User: The target is a bacterial YubB ferredoxin-like domain-containing protein.

Target sequence: MPNWCLNKLTVEHSDPAMVDRFEQTYNAGKTCNEFIPMPEHIGDEWFDWCVDNWGTKWDIGADIGTDKEERYGLKATRVGNQISCSFDSAWSPPIGLYEKLVELGYNVKASYFEPGMAFCGIYDNGFDNYIEYTNKDMIPVALWNEFDMEHFFSDDEIEA

Starting binder: MKLEDFKKLLREARELAKKGEVERIYELYREKAGEDPFEYFDVDPDDPEDVFEKIQMIYVYMKIRRRNVELKGEDVFPFFR

In silico complex, binder last:
Amino acid sequence: MPNWCLNKLTVEHSDPAMVDRFEQTYNAGKTCNEFIPMPEHIGDEWFDWCVDNWGTKWDIGADIGTDKEERYGLKATRVGNQISCSFDSAWSPPIGLYEKLVELGYNVKASYFEPGMAFCGIYDNGFDNYIEYTNKDMIPVALWNEFDMEHFFSDDEIEA
Amino acid sequence: MKLEDFKKLLREARELAKKGEVERIYELYREKAGEDPFEYFDVDPDDPEDVFEKIQMIYVYMKIRRRNVELKGEDVFPFFR
Repeated sequence: MPNWCLNKLTVEHSDPAMVDRFEQTYNAGKTCNEFIPMPEHIGDEWFDWCVDNWGTKWDIGADIGTDKEERYGLKATRVGNQISCSFDSAWSPPIGLYEKLVELGYNVKASYFEPGMAFCGIYDNGFDNYIEYTNKDMIPVALWNEFDMEHFFSDDEIEA
Repeated sequence: MKLEDFKKLLREARELAKKGEVERIYELYREKAGEDPFEYFDVDPDDPEDVFEKIQMIYVYMKIRRRNVELKGEDVFPFFR
């Protein structure tokens, strides 16, 4: 079992076809592969490649992470030209995907939180504010609230 | 060790894991990194798949840390010092 990285992502594009494209592939669980296709016949090099190109071990999307069962009803939320979604990724956020989306003209805002290795951050259209924290005071209040981080700290850590 | 050297270690460890040669994975890692991966993680030391997965995890964490540390000129290895 990987340490799960928690993610919240909002993407926006002025072209409705690009919004459709993201929504359809996210809801199909093939987001990274749609925008950064894994080469045919990659074989045993698939892990290195995914991490180097997607930024994370496995693809992301509505039905990803259910190696025993699918996550029913975990579809993206669309309002106008904006899509919002929450997903878990293996050990790290898919920053490579985000950089590709920005290249394609998407506005990309994402928050991520990996409590196992104690890092979090905010990616905003090519700018990534990565925080490797040792105590709660290093964490921006917005991230703390967004991920309800209190539940990942002991009482001693909260009161220190 | 540089991240590129860790990729070579990862490839070698993958082949050893396929063959079930767990002791060789530990020897390889200790030779290249100077530490045992099981000291830092809850790993089944006799399960080659689990040992290899922890090495994969270390690679991922080195990548994200290197993204943010390379501007500071720091070596990403050893990971758990």

All structures and effects on binding here are computed, not measured.

The first candidate makes binder changes Q56M, V60F and N68W. Q56 and V60 touch target F47 and W91, Q56 hydrogen-bonds to K57, V60 meets V51, and N68 touches Y130. Is the binder predicted to become less sticky?

Advisor: Yes, far less sticky in the prediction, with no reliable bound arrangement. Added bulk may crowd the interface, but no single change can be blamed. The start remains the reference.

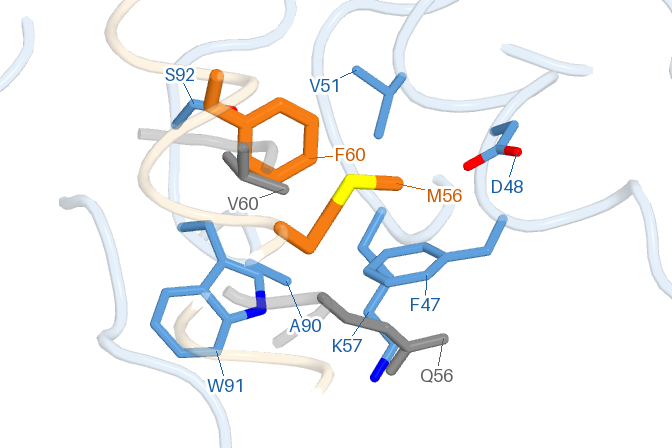
V60F and Q56M near target F47, V51, K57 and W91, with old side chains gray, new ones orange and target residues blue. Dashes in these pictures mark polar contacts in a single prediction; the text counts only contacts that most of the models share.

User: Do I64V, R67P and F79L make it stick better? I64 touches target P93, F119 and Y130, R67 salt-bridges to D128, and F79 touches M117.

Advisor: No, predicted binding stays roughly level, and the reference stands. V64 meets target S92, F119 and Y130, while binder positions 67, 68 and 79 lose their contacts, which seem dispensable here.

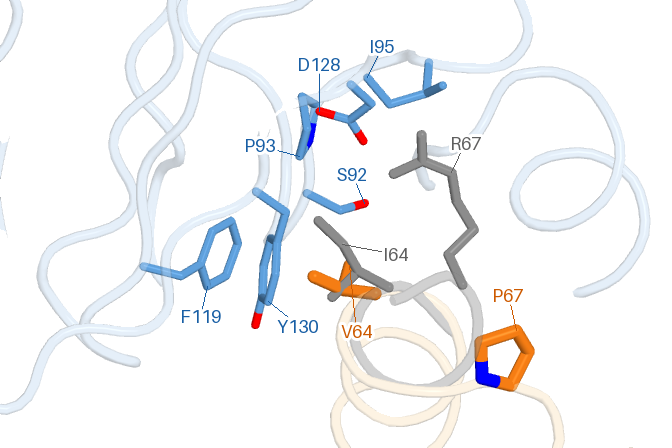
I64V and R67P near target P93, F119, D128 and Y130.

User: Is E39K with N68V worth pursuing? Loop residue E39 has no lasting target contact, and N68 touches target Y130.

Advisor: No, it is predicted to bind worse. Its placement is too uncertain for contacts to explain why.

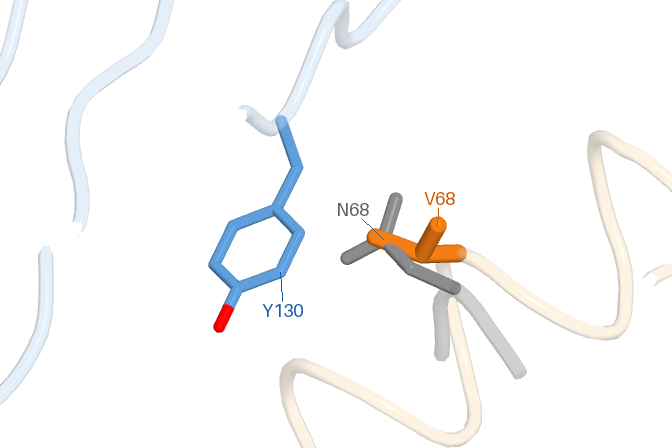
N68V beside target Y130.

User: What is the expected outcome of F52L, Q56E and I64L, all in helix 3? F52 makes no stable contact, Q56 meets target F47, W91 and K57, and I64 meets P93, F119 and Y130.

Advisor: Improved binding is expected, so this becomes the reference. L52 stays uninvolved, E56 keeps the aromatic contacts without the hydrogen bond, and L64 keeps the same partners. Leucine may fit that hydrophobic patch better, though its effect is not isolated.

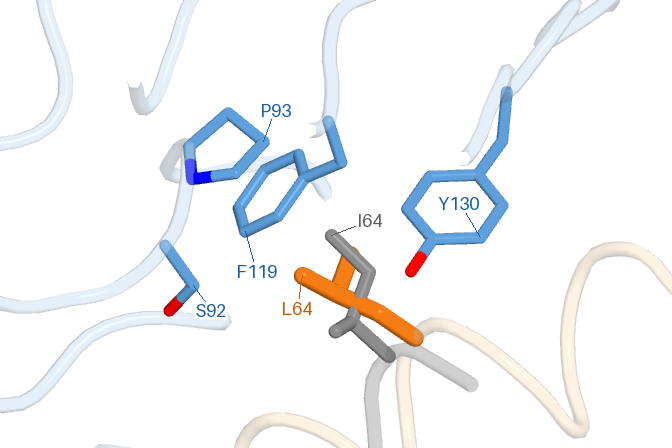
I64L among target S92, P93, F119 and Y130.

User: What's the verdict on F79R and R81E in the binder's tail? F79 touches target M117, while R81 has no regular partner.

Advisor: Indifferent: no real predicted difference, so neither is kept. Neither new residue engages the target. Gains elsewhere, including a salt bridge from E56 to target K57, may offset the lost contact.

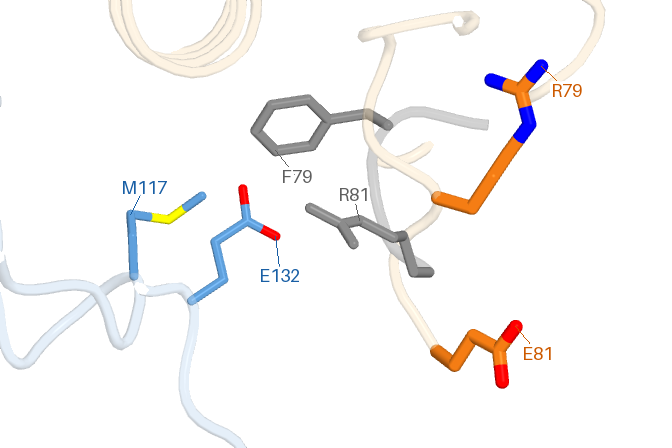
F79R and R81E near target M117 and E132.

User: If Y26F, at a helix 2 position without target contacts, were the only difference from the reference, would binding remain the same?

Advisor: Yes, according to the prediction. F26 also stays off the target, so the hydroxyl probably matters little. The reference keeps Y26.

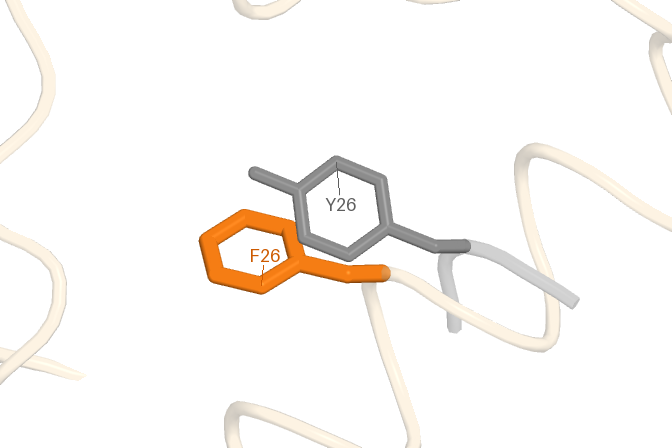
Y26F, with no target residue close enough to draw.

User: With L64P and F79L, does the binder become less sticky? L64 rests against target P93, F119 and Y130, and F79 against M117.

Advisor: Yes, it is modelled as less sticky. The binder shifts, P64 loses the patch, and L79 meets target P140. Proline probably distorts helix 3 while removing hydrophobic surface, although F79L may contribute.

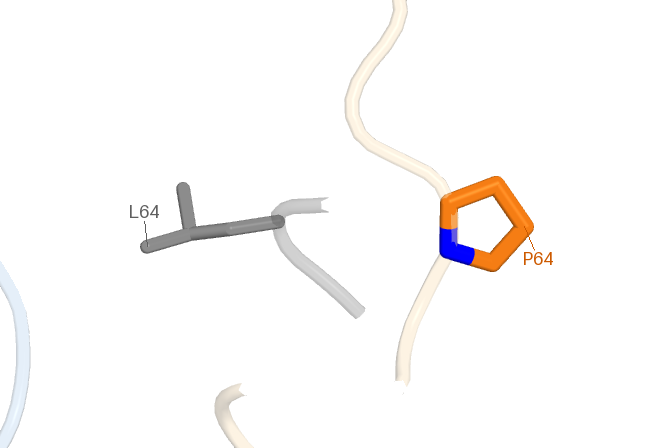
L64P, with the old binder laid onto the new pose.

User: Does N68V alone make the reference stick better? N68 lies against target Y130.

Advisor: No, predicted binding stays about where it was, and N68 remains. Valine touches the same ring, apparently an even trade.

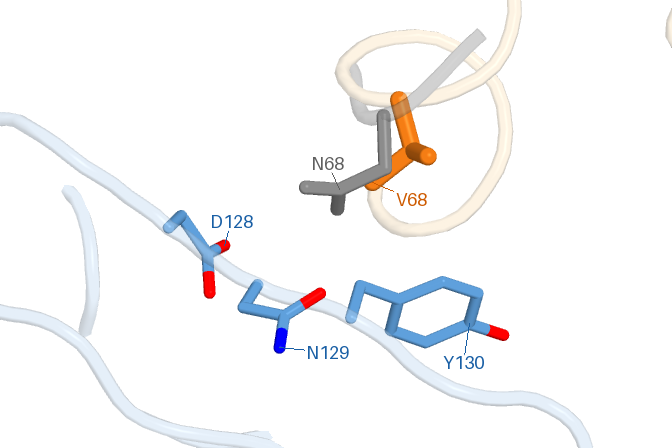
N68V near target D128, N129 and Y130.

User: Is V60A with K63I worth pursuing? V60 touches target F47, V51 and W91, while K63 touches V51 and salt-bridges to D52.

Advisor: Yes, it is predicted to bind better and becomes the reference. A60 retains target V51 and W91, I63 retains V51 without the salt bridge, and binder R11 gains a salt bridge to target E45. Alanine may let the helix settle, and isoleucine may suit nonpolar V51, but their contributions cannot be separated.

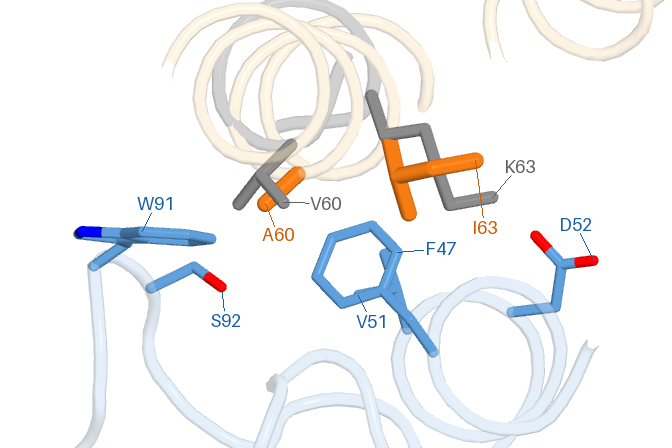
V60A and K63I near target F47, V51, D52 and W91.

User: What is the expected outcome of A60L? A60 sits against target V51 and W91.

Advisor: Greatly diminished binding is expected. L60 additionally reaches target F47 and T56, but binder E56 and Y61 lose target W91. The longer side chain probably wedges its neighbors away from that ring.

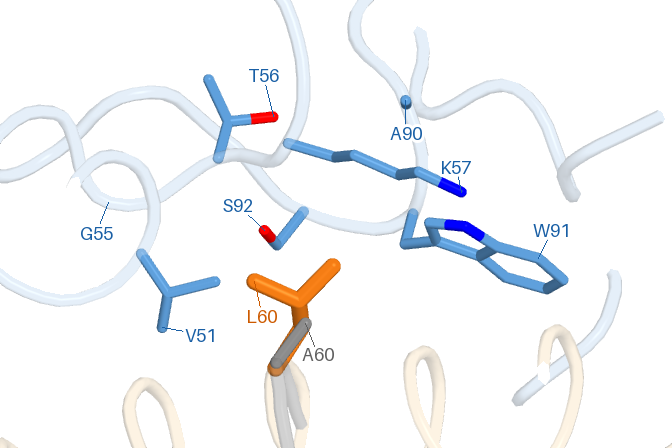
A60L among target V51, T56 and W91.

User: What's the verdict on R14M, E56F and I63F? R14, in helix 1, bonds to target D44's backbone and salt-bridges to D48. E56 touches target F47 and W91, and I63 touches V51.

Advisor: Unfavorable: much weaker predicted binding, with no dependable placement. Lost charge pairing, crowding by the new rings, or both could be responsible.

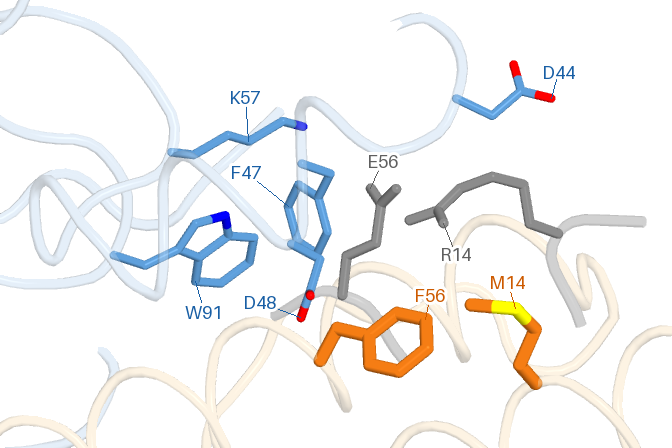
E56F and R14M near target D44, F47, D48 and W91.

User: If E56F, A60V and R67H were the only differences, would binding remain the same? E56 meets target F47 and W91, A60 meets V51 and W91, and R67 now touches I95 and salt-bridges to E99.

Advisor: No, it is predicted to drop sharply, and no convincing complex emerges. E56F is a suspect, since earlier candidates tolerate valine at 60 and proline at 67, but it is never tried alone.

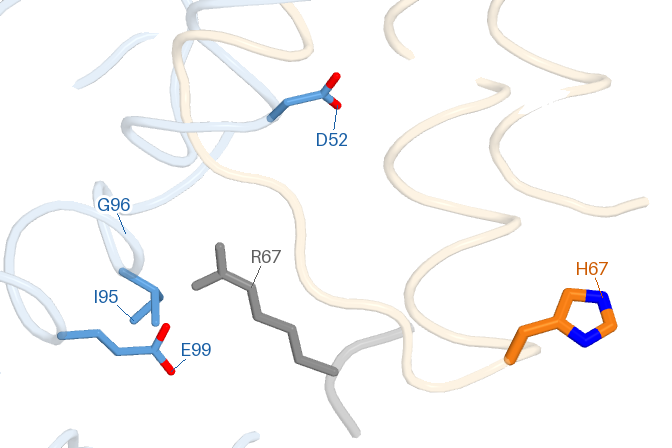
R67H, laid onto the earlier design's pose, near target D52, I95 and E99.

User: With E15R, does the binder become less sticky? E15, in helix 1, sits near the similarly negative target D44.

Advisor: No, it is computed to be about equally sticky, so E15 stays. R15 finds no lasting partner, and the repulsion it removes is probably minor.

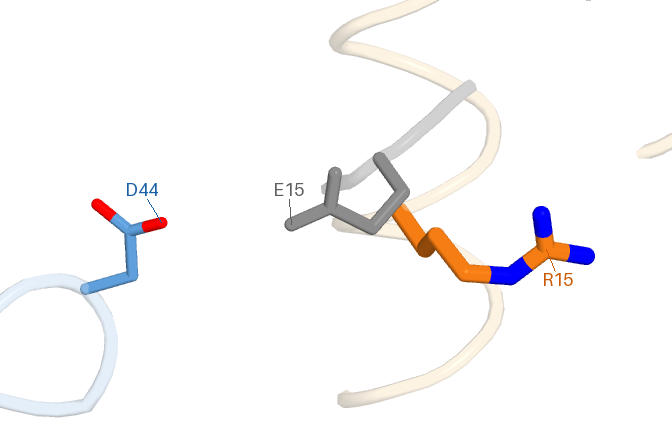
E15R near target D44.

User: Does P48A make it stick better? Binder P48, in helix 3, has no persistent target contact.

Advisor: No, predicted binding hardly moves, probably because alanine is equally uninvolved. The reference stands.

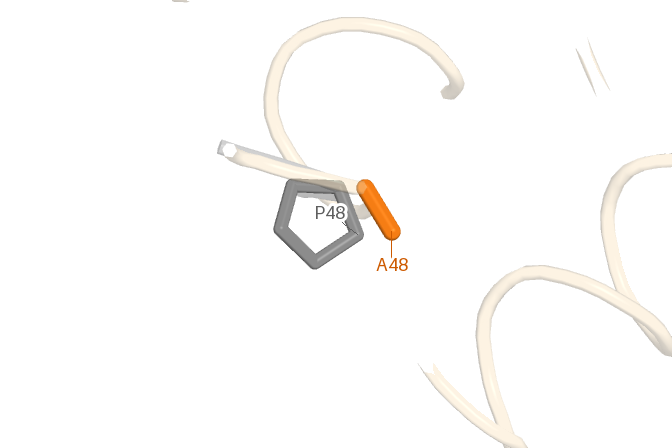
P48A, with no target residue close enough to draw.

User: Is N68V worth pursuing in the current reference? N68 still touches target Y130.

Advisor: Yes, it is predicted to bind better and is kept. V68 touches target D128 as well as Y130, L64 gains target S92, and L71 gains Y123, although R67 loses its salt bridge to E99. The same change is neutral earlier and unfavorable alongside E39K, so its benefit probably depends on how the helix sits with A60 and I63.

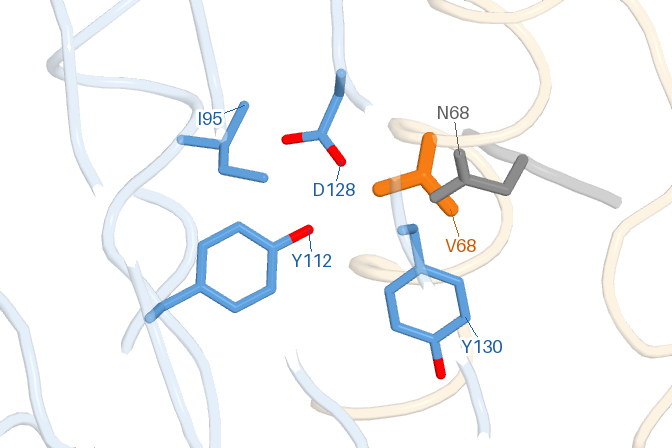
N68V near target I95, Y112, D128 and Y130.

User: Which design is best overall, and what does this target want?

Advisor: The best carries F52L, Q56E, V60A, K63I, I64L and N68V: MKLEDFKKLLREARELAKKGEVERIYELYREKAGEDPFEYFDVDPDDPEDVLEKIEMIYAYMILRRRVVELKGEDVFPFFR

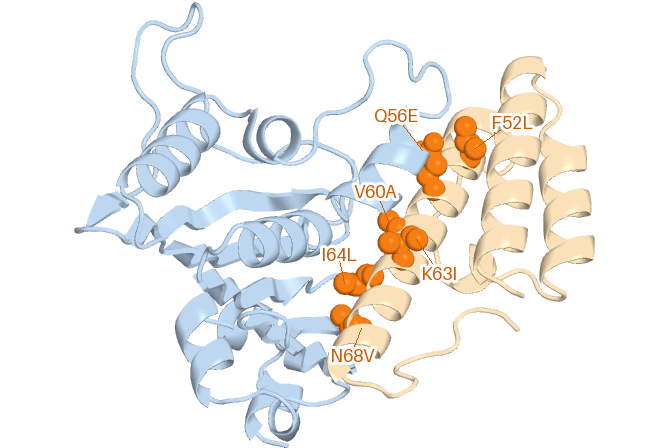
The final complex, target pale blue and binder pale orange, with side chains that differ from the start as orange spheres.

Its predicted binding is far better than the start's, with a confidently modelled interface carried mainly by helix 3.

The predictions favor small A60 together with nonpolar I63 against target V51, leucine at 64 on the P93, F119 and Y130 patch, and, in that setting, valine at 68. They also favor designs with glutamate or glutamine at 56, beside target F47 and W91.

Binder M57 and Y61 cover target W91, Y59 hydrogen-bonds to target D52, and positive K7, R11, R14 and K18 pair with the target's acidic D44, E45, D48 and D52, though none of these is tested alone.

The predictions disfavor leucine at 60 most clearly. Combined changes also warn against phenylalanine at 60, large hydrophobic residues at 56 and proline at 64.